Fitting a nanobody to a gammaproteobacterial toxin

How does a protein grip a surface where greasy side chains lie among charged ones? That was the problem posed by this site on a toxin from Gammaproteobacteria. Its strands and helices presented leucines, isoleucines and phenylalanines alongside arginines, lysines and an aspartate. Covering nonpolar surface generally pays, but taking water away from a charge is costly unless another partner replaces it.

The target's sequence: MSLFLISRAARGDLKNIAAYTQKTWGTEQRRSYIKELDRTFLFLAENPMSGTPCDYIISGLKKHRHESHTIFYENKDNSIFIVRVLHKSMDTESQLEKP

The starting nanobody: DVQLVESGGGLVQAGGSLRLSCAASGFNFEDYYMYWGRQAPGKGREWVSGISPLTGMTAYASSVKGRFTISRDNAKNTLYLQMNNLKPEDTALYYCARAYDSTRTPKLYWGQGTQVTVSS

Structure prediction before any mutation:
């Protein structure tokens, strides 16, 4: 199954990434980078085992790096669930504990 | 209150077309990934298509790719599904959906559905 779902937290992450990218590099770069992230979500939905396990943080969690961001996701039934999209420099544990 | 109201279903001959609409209210529609799902008689609910809020990037189940087109109009808070070259196996109750806000649980808010019946 090739569907992905986005958590509330990940939706916020994407909005923040879009705002930062637009402010720093303009609207075209914002669109391009967010589209790359969306394509990567689709790739992970089609290849859910390709990510690196992060069970030490949350059981069943996987991660996948795309450029400057790491996508954290879970494989649920016939879909993947995008949990967070965090900049590679962020403290993963503290960010994943946020509601 | 989150509300999703589907319309545009009906009876159509195989090879025909229909356009479904989903009127959304009670949330900031433009911020959400939106989905279409369907449930054929005697079967479980399956997803059909999804669309990104920021880029408009789309995804489709393999059974409908090339025949169905999802789109959204954020100014009207409306989600669309254009269904072309319809087949009898497309007969189902079609639902639009939005992800649930509160947890890391993969739950969806679903509308009440609109019936699509494709005769051979």
């Amino acid at each position: 199954m090739s569907l992905f779902l986005i958590s509330r937290a990940a939706r916020g992450d994407l909005k923040n990434i879009a705002a930062y990218t637009q402010k720093t590099w303009g609207t075209e770069q914002r669109r391009s980078y967010i589209k790359e992230l969306d394509r990567t979500f689709l790739f992970l939905a089609e290849n859910p085992m390709s990510g690196t396990p992060c069970d030490y943080i949350i059981s069943g969690l996987k991660k996948h790096r795309h450029e400057s961001h790491t996508i954290f996701y879970e494989n649920k039934d016939n879909s993947i669930f995008i949990v967070r999209v965090l900049h590679k420099s962020m403290d993963t544990e503290s960010q994943l504990e946020k509601p | 209150d989150v509300q999703l109201v589907e319309s545009g279903g009906g009876l159509v001959q195989a090879g025909g077309s229909l356009r479904l609409s989903c009127a959304a209210s009670g949330f900031n529609f433009e911020d959400y990934y939106m989905y279409w799902g369907r449930q054929a008689p005697g079967k479980g609910r399956e997803w059909v298509s999804g669309i990104s809020p920021l880029t408009g990037m789309t995804a489709y189940a393999s059974s409908v790719k090339g025949r169905f087109t999802i789109s959204r109009d954020n100014a009207k808070n409306t989600l669309y599904l254009q269904m072309n070259n319809l087949k009898p196996e497309d007969t189902a109750l079609y639902y639009c959906a939005r992800a649930y806000d509160s947890t890391r649980t993969p739950k969806l808010y679903w509308g009440q559905g609109t019936q699509v019946t494709v005769s051979s």

Every structure and binding effect described here was computed rather than measured. Numbering runs sequentially along each chain and follows no antibody scheme. Toxin residues are labelled as the target's, and all others belong to the binder, whose antigen-binding loops are CDR1, CDR2 and CDR3. Each mutant was made from, and compared with, the incumbent, meaning the best design up to that point.

1. Y35→F, in CDR1, was predicted to weaken binding greatly. Y35 had rested against target L3 and L5 and hydrogen-bonded to the backbone of target F4. Phenylalanine keeps the ring but lacks the hydroxyl, so loss of that bond was the likely cause. The mutant could not be placed reliably on the toxin, leaving its contacts unknown. The starting design remained the incumbent.

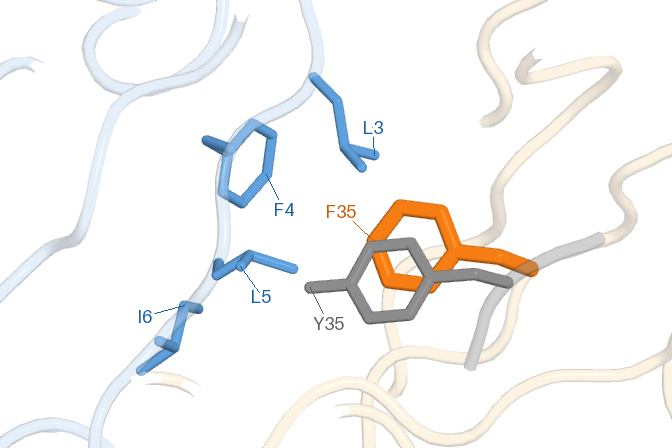
Y35→F beside target L3, F4, L5 and I6, with the old side chain in gray, the new one in orange and the target's residues in blue. Each close-up shows one of several predicted models, with close polar atoms joined by dashes; the text counts only contacts that most of the models share.

2. P53→F, in CDR2, scored above the incumbent. The proline had made no consistent contact with the toxin, whereas the phenylalanine lay against target R11, L14 and K15. Arginine and lysine carry their charges at the ends of hydrocarbon stems, so together with a leucine they can offer a ring a largely nonpolar bed. This added packing probably explained the gain, and F53 was carried forward.

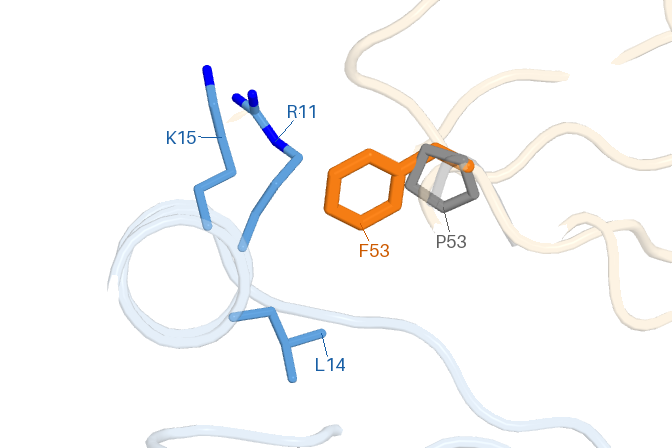
P53→F with target R11, L14 and K15.

3. Y32→Q + R104→Y, in CDR1 and CDR3, came out behind in the prediction. Glutamine preserved a hydrogen bond to target R11 but lost the ring's packing against it, while the backbone of D31 gained a bond to the same arginine. R104 had leaned on target P99; the tyrosine touched target K98 and P99 and hydrogen-bonded to the backbone of target E97. Neither mutation could be blamed individually, and both were dropped.

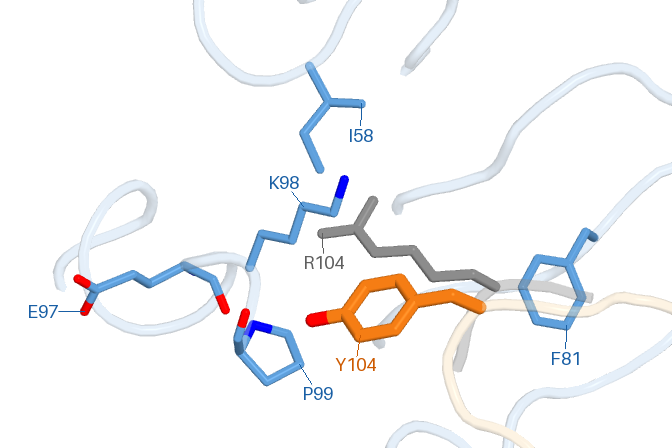
R104→Y with target I58, F81, E97, K98 and P99.

4. Y33→L + M57→H, in CDR1 and CDR2, was expected to be a much weaker binder. Y33 had nestled among target F4, I6, L14 and D38, hydrogen-bonding to the aspartate, and M57 had covered target D38, R39 and L42. No trustworthy model of the mutant complex emerged. Leucine cannot supply the tyrosine's hydrogen bond, and histidine is more polar and less pliable than methionine, so either could have hurt. The incumbent stood.

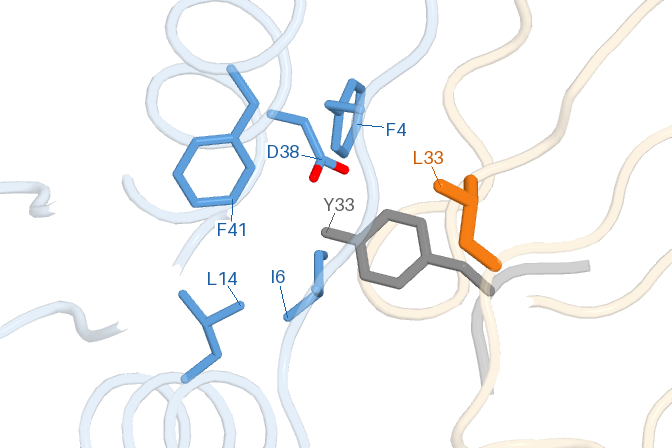
Y33→L among target F4, I6, L14, D38 and F41.

5. T103→D, in CDR3, was computed to be favorable. The threonine had only grazed target S7, A9 and F81. Aspartate formed a salt bridge with target R8 and a hydrogen bond to the backbone of target A9, suggesting that a negative charge made better use of this basic stretch. D103 joined F53 in the incumbent.

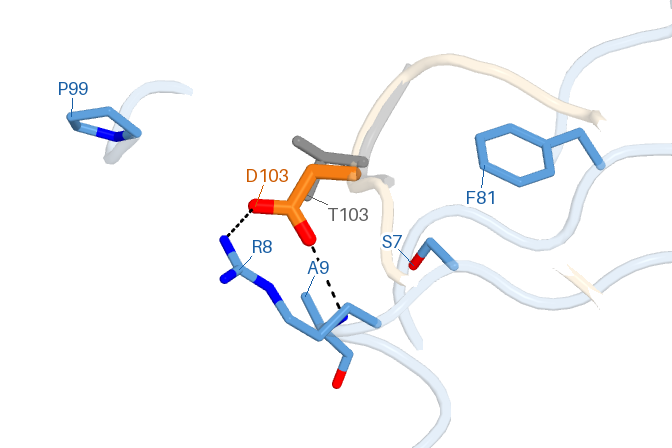
T103→D near target S7, R8, A9 and F81.

6. R104→K scored about level with the incumbent. By now the modelled arginine merely brushed target I58, F81 and V83, and the lysine brushed only target F81. Exchanging positive side chains at such a loosely engaged position apparently mattered little, and R104 stayed.

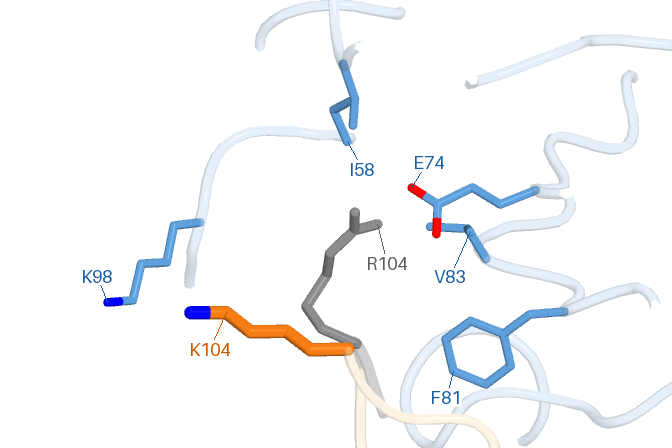
R104→K with target I58, E74, F81, V83 and K98.

7. Y33→I fell far behind in the prediction and was discarded. Isoleucine still reached target F4 and I6, but it lost the packing on target L14 and D38 along with the hydrogen bond to the aspartate. Hydrophobicity alone seemed insufficient here: tyrosine offered both the reach to span the patch and a polar tip for the charge beside it.

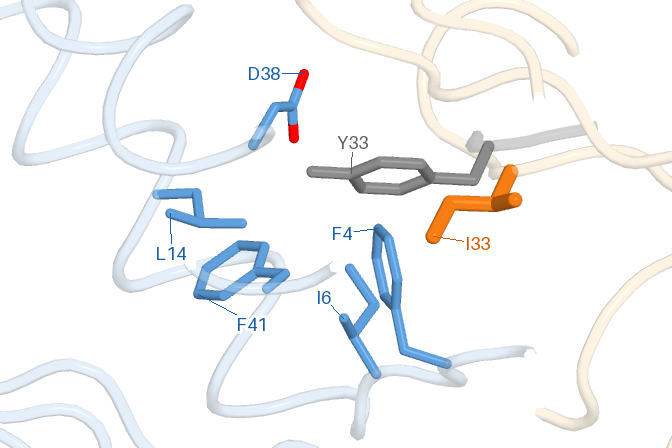
Y33→I among target F4, I6, L14, D38 and F41.

8. M57→L left predicted binding essentially unchanged. Leucine kept the contacts with target D38 and R39 while exchanging target L42 for target K35. One medium-sized nonpolar side chain had replaced another in what looked like an even trade, and the mutation was not adopted.

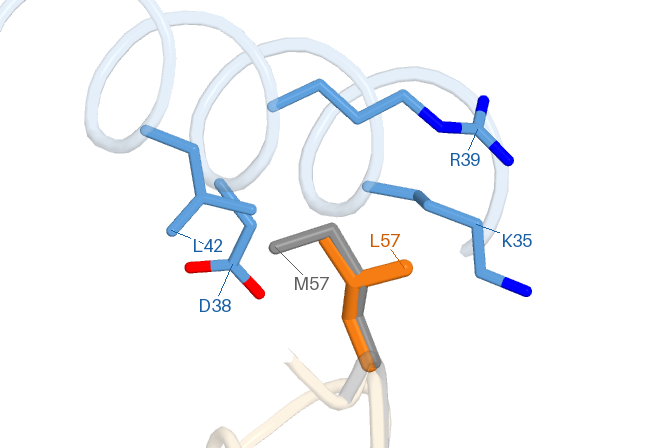
M57→L with target K35, D38, R39 and L42.

9. T105→I, in CDR3, was computed to be roughly neutral. Both side chains made only glancing contact with target F81, so the added hydrocarbon presumably had little to bury itself against. The incumbent kept T105.

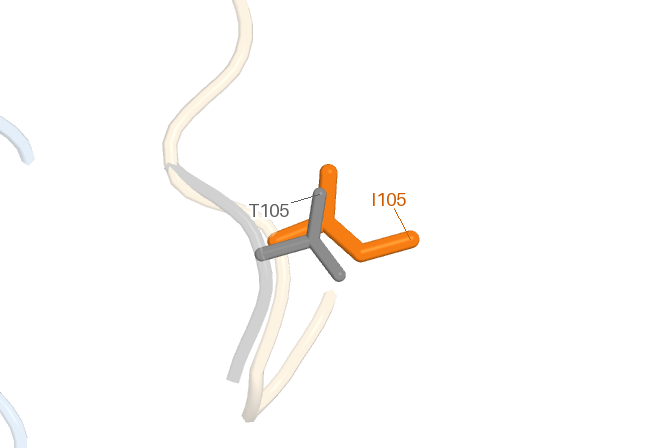
T105→I, with no target residue close enough to be drawn.

10. T55→S + M57→F, both in CDR2, was predicted to strengthen binding. Serine retained the threonine's packing on target I34 and K35 and its hydrogen bond to target D38. New backbone hydrogen bonds linked S55 to target R31 and L54 to target R30. Phenylalanine covered target D38, R39 and L42, as methionine had, and added target K35. A broader ring and a loop that settled more closely may both have helped, but their shares could not be separated. Both entered the incumbent.

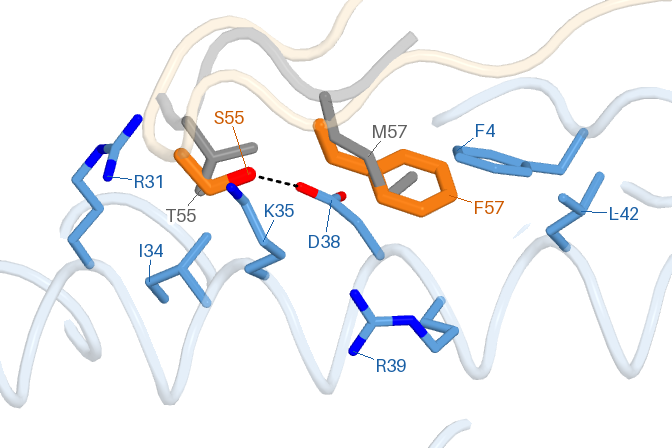
T55→S + M57→F with target R31, I34, K35, D38, R39 and L42.

11. F53→E scored far below the incumbent. The ring had lain along target R11 and K15, whereas glutamate scarcely reached the arginine, and neighboring L54 lost its contact with target A18. An acid beside two basic residues looks attractive on paper, yet no salt bridge appeared. This spot seemed to reward packing more than charge, and F53 was retained.

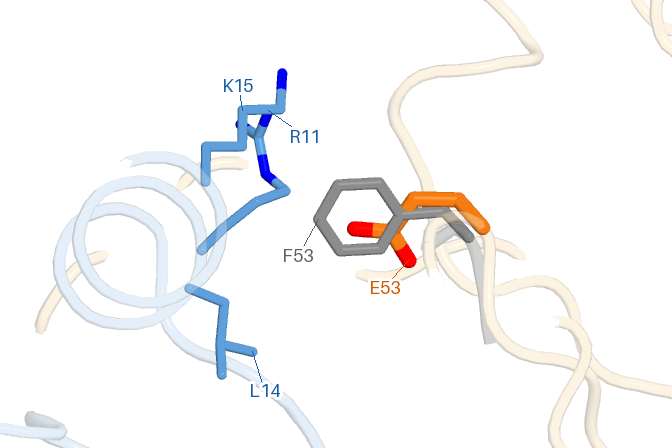
F53→E with target R11, L14 and K15.

12. Y32→Q, this time alone, came out about even in the prediction and was not kept. Glutamine still packed against target R11, although the hydrogen bond was gone, so that bond appeared dispensable. The result cast suspicion on R104→Y in mutant 3, but only tentatively, because the incumbent had since changed.

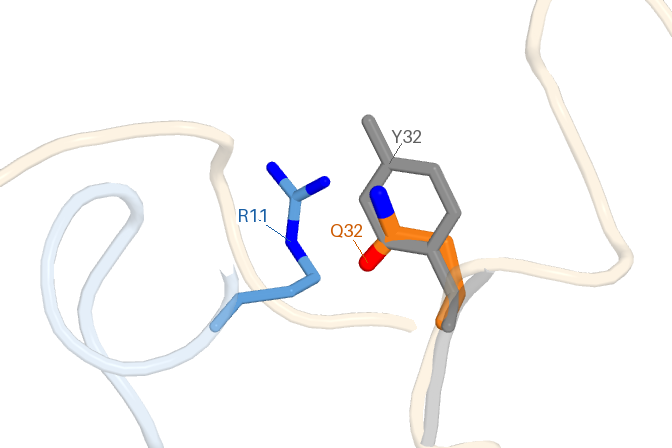
Y32→Q beside target R11.

13. Y35→F + S52→F, in CDR1 and CDR2, was computed to be highly unfavorable. F35 touched target L3 in place of target L5 and lacked the bond to the backbone of target F4. F52 gave up the serine's hydrogen bond to target D38 for packing on target F4, D38 and L42. Elsewhere, Y33 lost its packing on target L14 and D38, and L54 lost its backbone bond to target R30. New contacts from L54 to target K15 and from P106 to target L5 did not compensate. The bulky F52 may have crowded its neighbors, but Y35→F alone had already been very damaging in the prediction, so the cost of S52→F remained unknown. Neither was retained.

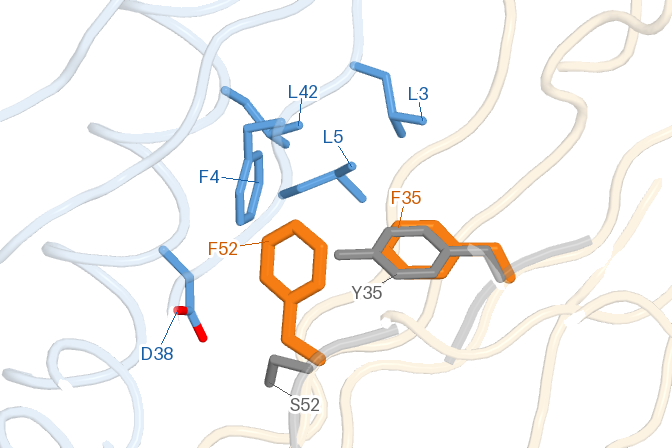
Y35→F + S52→F with target L3, F4, L5, D38 and L42.

14. F53→T + L108→R, in CDR2 and CDR3, was predicted to weaken binding severely. The incumbent had set F53 against target R11 and K15, and L108 against target L5; the mutant yielded no dependable bound arrangement. Removing the ring and putting a charge beside a leucine were both plausible liabilities, though neither was isolated. The incumbent was unchanged.

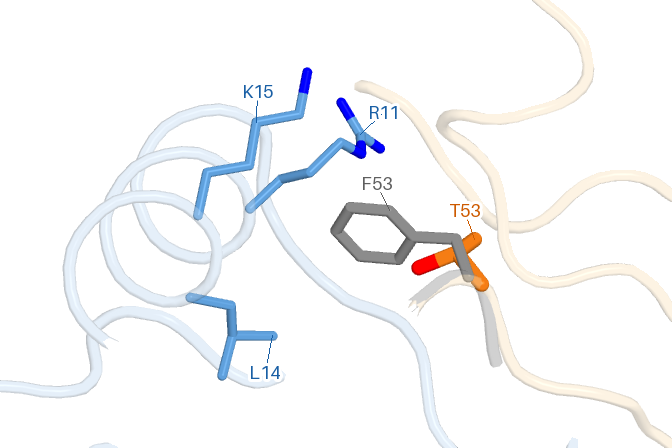
F53→T with target R11, L14 and K15.

15. R104→I was expected to bind about as well as the incumbent. Arginine had skimmed target F81, isoleucine skimmed target K76 and F81, and D103 picked up a hydrogen bond to the backbone of target R8. Even the positive charge at position 104 thus seemed unnecessary, but with no clear gain the arginine stayed.

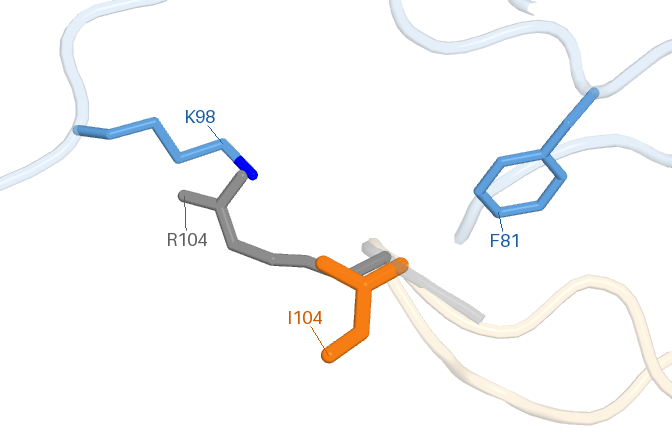
R104→I near target F81 and K98.

16. G56→T, in CDR2, scored below the incumbent and was rejected. Glycine had hardly met target K35, whereas threonine pressed on target R31. D31 gained packing on target K15 and F57 on target F4, but F53 lost target R11 and K15, and L54 lost target L14. Glycine permits backbone shapes that a branched residue resists, so the loop may have shifted and sacrificed better contacts than it gained.

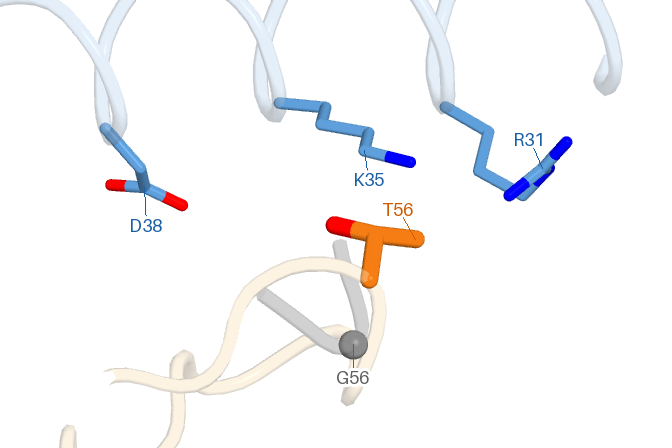
G56→T with target R31, K35 and D38.

The best design overall was mutant 10, which carried P53→F + T55→S + M57→F + T103→D. It was expected to be a much stronger binder than the starting nanobody, and its interface was modelled with confidence.

Its sequence: DVQLVESGGGLVQAGGSLRLSCAASGFNFEDYYMYWGRQAPGKGREWVSGISFLSGFTAYASSVKGRFTISRDNAKNTLYLQMNNLKPEDTALYYCARAYDSDRTPKLYWGQGTQVTVSS

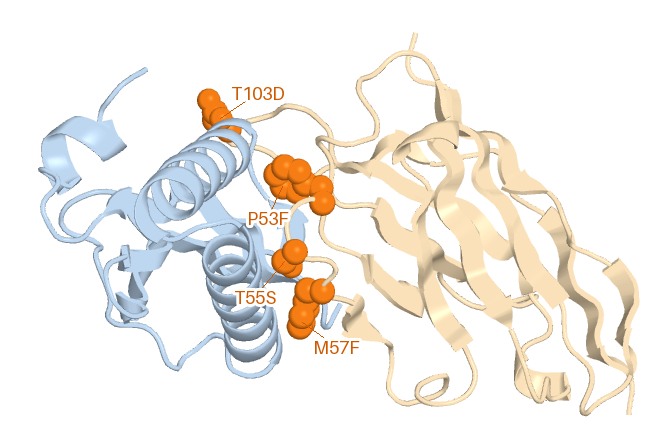
The whole final complex, with the target in pale blue, the binder in pale orange and the side chains that differ from the start as orange spheres.

Taken together, the predictions favored a binder that covered the toxin's nonpolar surface while giving nearby polar groups a partner. In CDR1 that meant tyrosines at 33 and 35, the first spanning the hydrophobic patch to reach target D38 and the second bonding to the backbone of target F4. In CDR2 it meant an aromatic ring at 53 against target R11 and K15, glycine at 56, and serine at 55 together with phenylalanine at 57. S52 and S55 also hydrogen-bonded to target D38. W47, L54, A59, P106 and L108 supplied further packing, although none was tested alone.

The predictions also favored aspartate at 103, whose bond to the backbone of target A9 persisted in the final model while its salt bridge did not. D31 and D101, never varied, paired with target K15 and R11 respectively. Positions 32, 104 and 105 tolerated the single mutations tried without benefiting from them. The changes to avoid, as computed, were removing the hydroxyl at 35, putting an aliphatic side chain at 33, placing a branched residue at 56, and trading the ring at 53 for an acid merely because positive charges lay nearby.